The target is an AraC family transcriptional regulator from Streptomyces.

Target sequence: MSTARALPWSVRDCAGHLGVSVSHLNEAVKAAMGRTPGELLRQARVHEAKRLLACTDLTVRQVADRVGFGDPAYFCRFFRRETGATPGDFRRGGGDIHHDHRIASIAPPGPAT

Starting minibinder sequence: MNPKKKKRQIKRLLHIIIKIIKTIRKFRRDSDHHHHHDEDSSGKRYIARFLLRIAIKMFKRVKRKLSKQ

Co-folded model of the target and the binder:
């Protein structure tokens, strides 16, 4: 039986699986992209969370799980820290800026994804 | 930066990109064979997609730096 992780995967976890030091991974990613992998991961999580809150009916708990948080309370604190609003307030307060992304870009269910 | 130092830096970055890709492929193979319905696998899938995006962006930046020579 798998135990759910209380904390999301960190850059430290990633470096361990890659077999490199956290310092080495940070330096390489920053040199190539101008930002650390931790900053990029935070940004990616916030961006995906905003999309899910604006574009789906998933609960806040489900959104937290989708972006790698086992604890919805921690996700809410993280999201507020990063965006200035709670997930609920974001959804209620007009996260509908993405309404124009209804434009028919093809999004078929890809079998290889 | 002199060309030899720049070339060594780029080789180091490419090595890390390759390690990322190998690790992602290993995660997908192990998930398909042993732990298809493991609850931790959604977290691993998210991280694998993130790492792949990072590797692709790093590769594009390295190629762009090379072509500015």
């Amino acid at each position: 039986m798998s135990t759910a992780r209380a904390l999301p995967w960190s850059v430290r976890d990633c470096a361990g699986h890659l077999g490199v030091s956290v310092s080495h991974l940070n330096e390489a990613v920053k040199a190539a992209m101008g930002r650390t992998p931790g900053e990029l991961l935070r940004q990616a999580r916030v961006h995906e969370a905003k999309r899910l809150l604006a574009c789906t009916d998933l609960t806040v708990r489900q959104v937290a799980d989708r972006v790698g948080f086992g604890d919805p309370a921690y996700f809410c604190r993280f999201f507020r820290r990063e965006t200035g609003a709670t997930p609920g307030d974001f959804r209620r307060g007009g996260g509908d800026i993405h309404h124009d992304h209804r434009i028919a870009s093809i999004a078929p269910p890809g079998p290889a994804t | 930066m002199n060309p030899k130092k720049k070339k060594r830096q780029i080789k180091r970055l490419l090595h890390i990109i390759i390690k990322i890709i190998k690790t992602i492929r290993k995660f997908r193979r192990d998930s398909d064979h042993h732990h298809h319905h493991d609850e931790d696998s959604s977290g691993k899938r998210y991280i694998a997609r993130f790492l792949l995006r990072i590797a692709i962006k790093m590769f594009k930046r390295v190629k762009r730096k090379l072509s500015k020579q």

All structures and binding effects described here are model predictions, and experiments might show something different.

The first candidate, F50Y, is expected to reduce affinity relative to the starting design, which serves as the reference. Phe50, in the binder's second helix, rests against target Leu40, Leu41 and Ala44, whereas the tyrosine variant has no reliable pose. The added hydroxyl may be hard to accommodate on this nonpolar patch.

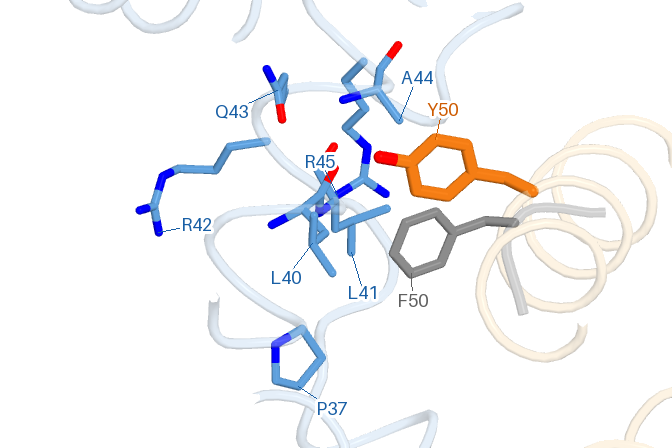
F50Y laid onto the reference pose near target Leu40, Leu41 and Ala44, with the old side chain gray, the new one orange and target residues blue. Each close-up shows one of several predicted models, with close polar atoms joined by dashes; the text goes by what most predictions agree on, which may be fewer bonds.

M58W comes out far behind in the prediction. Met58, further along the same helix, lies on target Ala28 and Ala32, and with tryptophan the binder cannot be placed with confidence. A rigid double ring probably fits poorly where a slender, flexible chain lay close to the target helix.

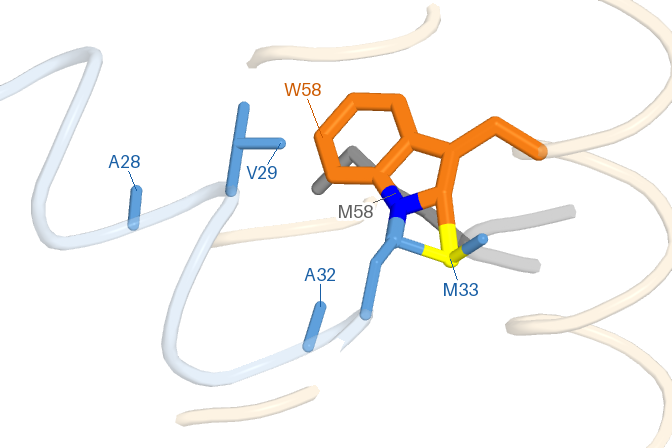
M58W beside target Ala28, Val29, Ala32 and Met33.

I47D is predicted to diminish binding sharply. Ile47, also in the second helix, packs against target Trp9, and the aspartate variant yields no dependable complex. Covering an aromatic ring with a carboxylate would give up hydrophobic contact and cost the charge its water.

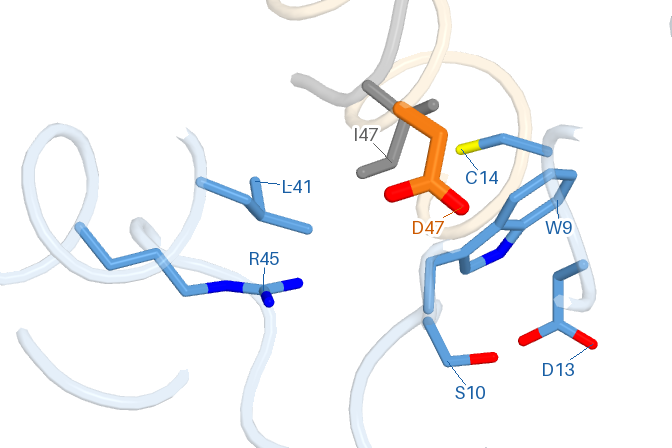
I47D overlaid on the reference pose near target Trp9 and Cys14.

The swap F27L is expected to lower affinity. From the binder's first helix, Phe27 meets target Trp9 and His17; with leucine, the binding mode becomes uncertain. Leucine is still hydrophobic, so the reach or flat face of the ring seems to matter.

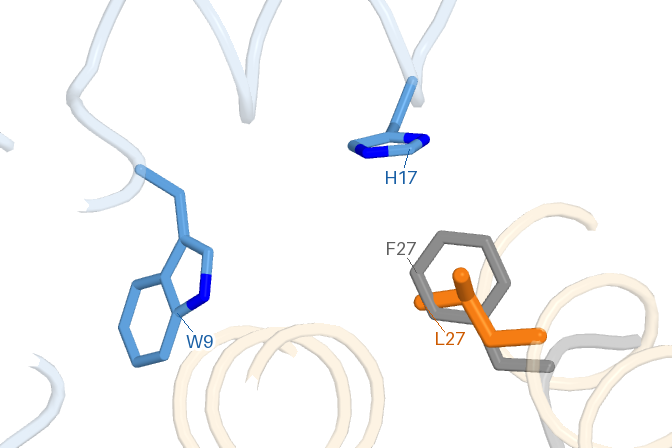
F27L next to target Trp9 and His17.

I54Q falls behind the reference in the prediction. Ile54 of the second helix sits against target Val29 and Met33, but no convincing pose emerges with glutamine. These nonpolar neighbours presumably offer its amide little chance to hydrogen bond.

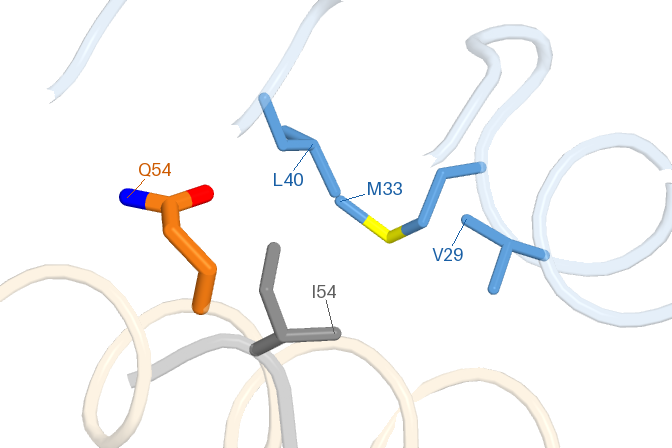
I54Q with target Val29, Met33 and Leu40.

R61Y is predicted to boost binding substantially, and this candidate becomes the reference. Near the end of the second helix, arginine and tyrosine both contact target Ala32, so the contacts alone do not explain the gain. Shedding a positive charge from a very basic binder may help, as may laying a ring over the alanine.

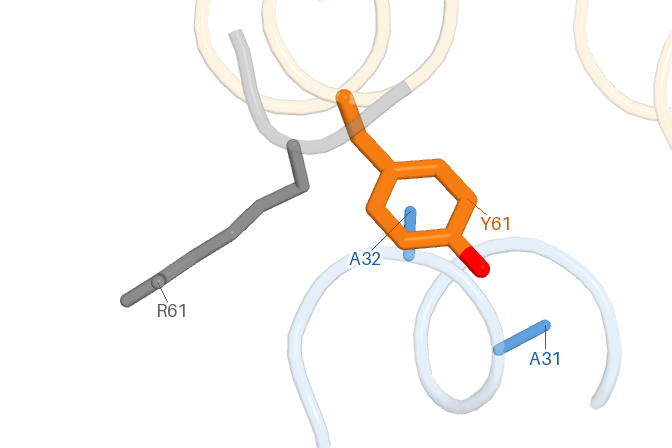
R61Y beside target Ala31 and Ala32.

The candidate I16V+Y46Q+Y61W is expected to reduce affinity. In the first helix, Ile16 touches target Val20 and Ala28, while valine touches His24 and Ala28. In the second, Tyr46 lies against target Arg45 and Val67, but glutamine only grazes Trp9 and Glu48. Binder Trp61 keeps the contact with target Ala32, and binder Leu51 gains one with target Leu18. Losing the ring at position 46 is a plausible cause, though the swaps cannot be judged separately.

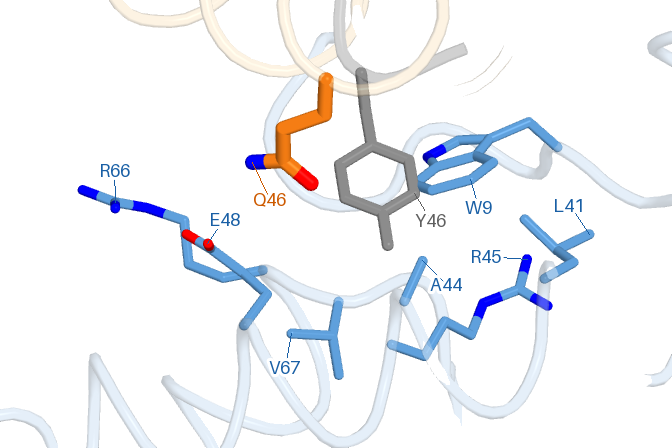
Y46Q among target Trp9, Arg45, Glu48 and Val67.

With I47R, the candidate lands far behind in the prediction. The reference's Ile47 contacts target Trp9 and Cys14, and arginine leaves the binder without a trustworthy placement. Since either charge fares badly here, the site appears to call for a compact hydrophobic side chain.

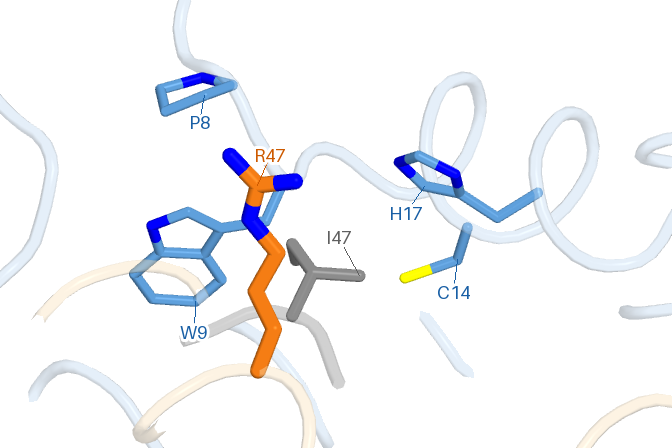
I47R near target Trp9, Cys14 and His17.

F50T is expected to reduce affinity greatly. Binder Phe50 covers target Leu40 and Leu41, while the threonine variant has no well-defined pose. Short and partly polar, threonine probably cannot fill the space the ring occupied.

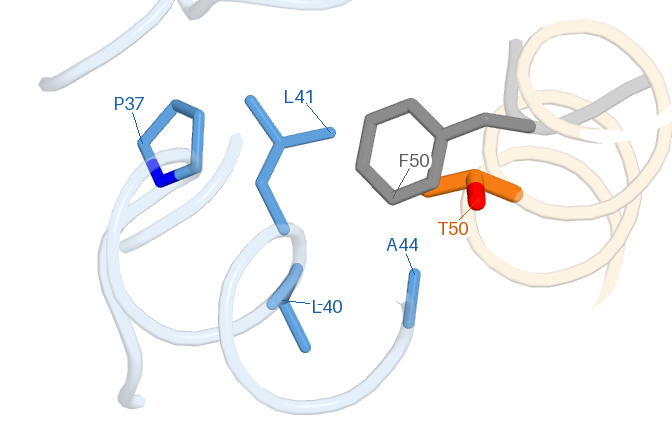
F50T facing target Pro37, Leu40, Leu41 and Ala44.

Q9K+K44E+R53E is predicted to diminish binding heavily. Gln9 in the first helix brushes target Ala31; in the second, Lys44 lies along target Trp9 and Arg53 skims target Ala44. None of the replacements holds a lasting contact. Lysine's long hydrocarbon stem may suit the tryptophan better than glutamate does, but no single swap can be blamed.

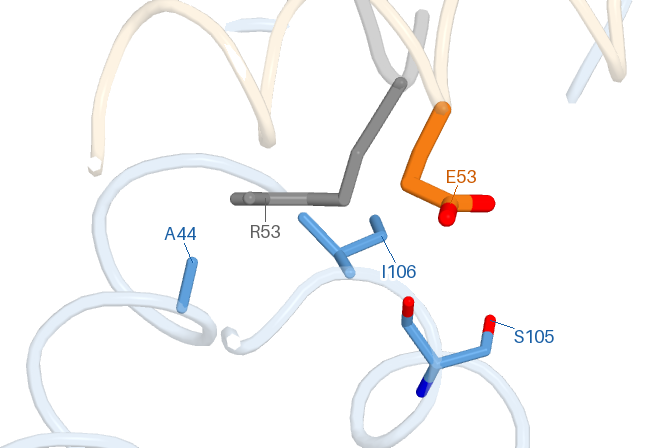
R53E with target Ala44, Ser105 and Ile106.

F50A comes out well behind in the prediction, by a large margin. Alanine removes the binder ring that meets target Leu40 and Leu41, and the pose is again unresolved. Alongside the tyrosine and threonine results, this suggests that the position needs both bulk and a wholly nonpolar side chain.

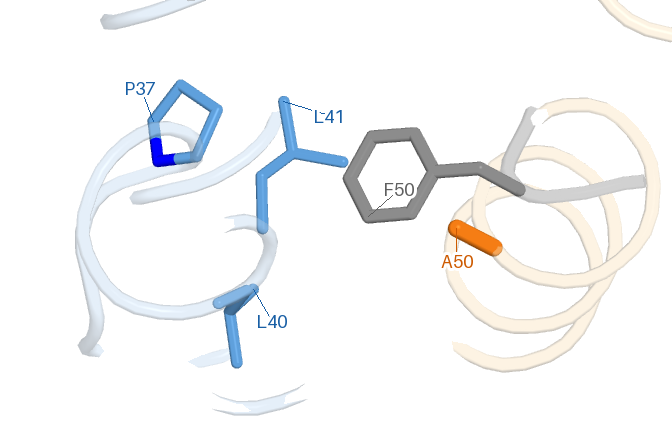
F50A opposite target Pro37, Leu40 and Leu41.

D40R is expected to reduce affinity. Asp40, at the start of the second helix, forms a salt bridge with target Arg5, whereas arginine finds no stable partner. Binder Arg12 gains a salt bridge to target Glu27 and binder Ile54 a contact with target Val29, but these apparently do not make up for turning an attractive charge pair into a repulsive one.

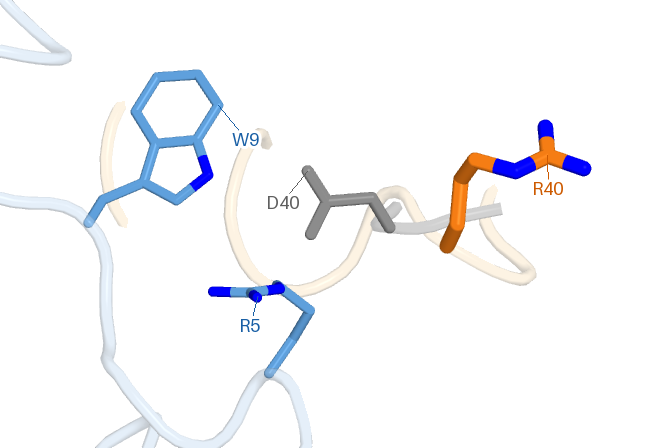
D40R near target Arg5 and Trp9.

For M58E, binding is predicted to diminish steeply. Binder Met58 rests on target Ala28 and Ala32, and glutamate gives no credible pose. The alanine methyl groups cannot compensate a charge, so, with tryptophan also disfavored, the site seems to prefer a nonpolar chain of moderate size.

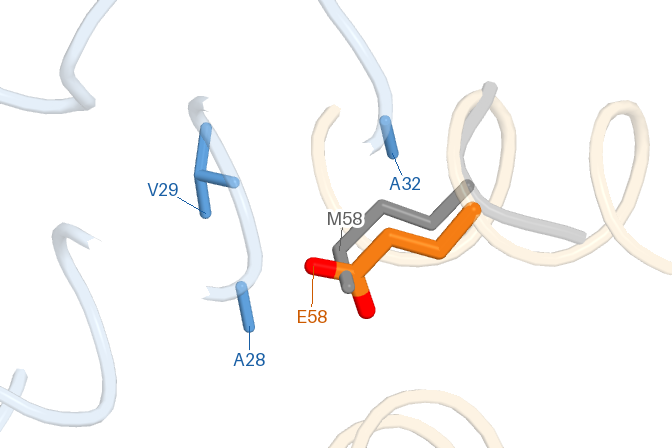
M58E superimposed on the reference pose near target Ala28, Val29 and Ala32.

Y46F comes out ahead in the prediction and becomes the reference. Binder Tyr46 contacts target Arg45 and Val67; phenylalanine keeps both and adds Ala44 and Glu48. Elsewhere, binder Ile54 gains target Val29, while binder Phe27 loses target His17. Without its hydroxyl, the ring may settle more snugly among the nonpolar parts of these side chains.

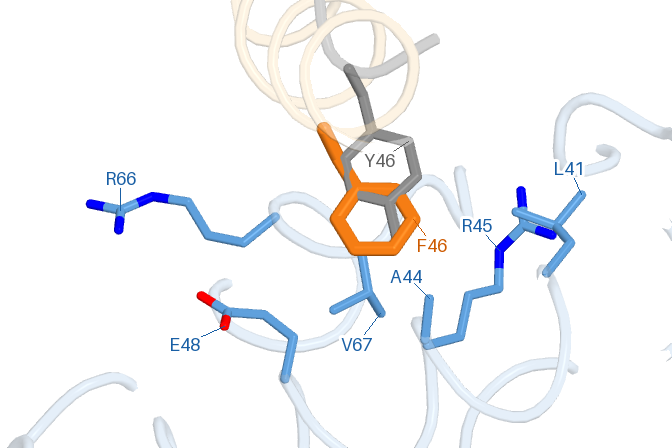
Y46F among target Ala44, Arg45, Glu48 and Val67.

L51F is expected to lower affinity. Leu51 in the second helix makes only glancing contact with target Cys14, and phenylalanine packs against both Cys14 and Leu25. However, binder Phe27 loses its contact with target Trp9. The larger ring may shift the helices, improving local packing at the expense of the overall fit.

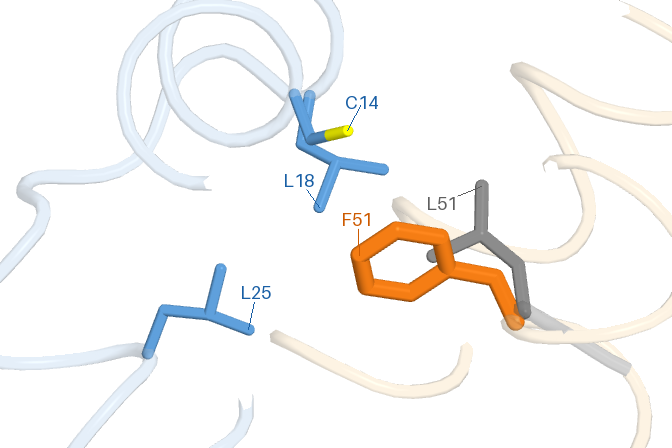
L51F with target Cys14, Leu18 and Leu25.

R12L+H33Q+Y61E is predicted to boost binding, and all three swaps pass into the reference. In the first helix, Arg12 forms a salt bridge with target Glu27, which leucine trades for packing against His24, Glu27 and Ala28. Neither histidine nor glutamine at binder position 33 engages the target steadily. Binder Tyr61 touches target Ala31 and Ala32, while glutamate keeps only Ala32. Binder Leu51 and Met58 gain target Leu18 and Val29, respectively, and binder Ile54 loses target Met33. The broader hydrophobic contact at position 12 or the lower net positive charge could contribute, but neither is tested alone.

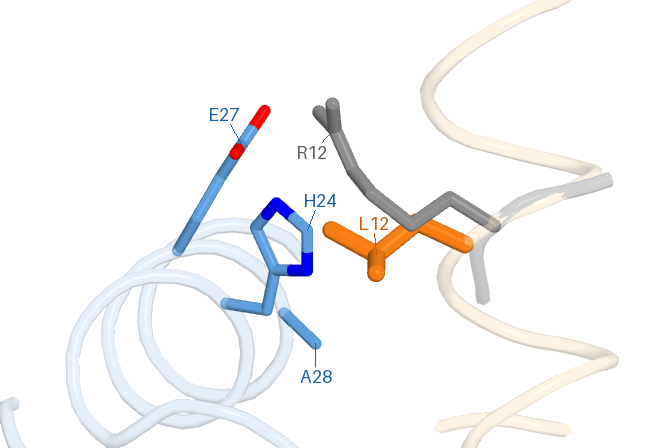
R12L against target His24, Glu27 and Ala28.

D38S is expected to leave affinity essentially unchanged, and the reference stands. Position 38 lies in the loop between the binder's helices, where neither aspartate nor serine keeps a persistent target contact, which fits the neutral result.

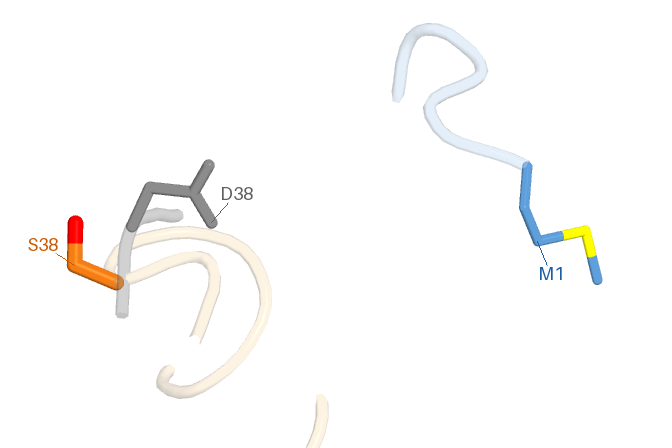
D38S shown with target Met1.

The best design overall carries R12L+H33Q+Y46F+R61E. It comes out far ahead of the starting design in the prediction, with a confidently modelled interface.

Final minibinder sequence: MNPKKKKRQIKLLLHIIIKIIKTIRKFRRDSDQHHHHDEDSSGKRFIARFLLRIAIKMFKEVKRKLSKQ

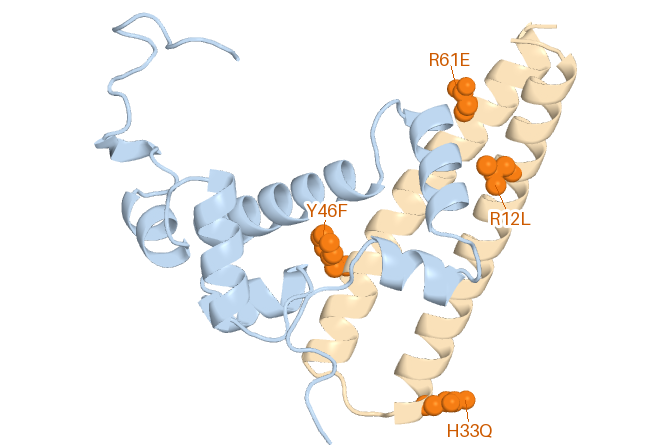
The final complex, with the target pale blue, the binder pale orange and side chains that differ from the start as orange spheres.

For this target, the predictions favor a largely hydrophobic face carried by the binder's second helix. It comprises phenylalanine at 46 against target Ala44, Arg45, Glu48 and Val67; isoleucine at 47 on target Trp9 and Cys14; phenylalanine at 50 over target Leu40, Leu41 and Ala44; isoleucine at 54 on target Val29; and methionine at 58 across target Ala28, Val29 and Ala32. The first helix adds phenylalanine at 27 against target Trp9, and leucine at 12, supported only as part of a combined change, against target His24, Glu27 and Ala28. At the edges, aspartate is preferred to arginine at binder position 40, and tyrosine to arginine at 61, although the best design has glutamate there.

The predictions disfavor charge at binder positions 47 and 58, a polar amide at 54, a ring hydroxyl at 46 or 50, smaller side chains at 27 and 50, and bulky aromatics at 51 and 58. Nonpolar side chains matched in size to each site appear to count for more than added bulk.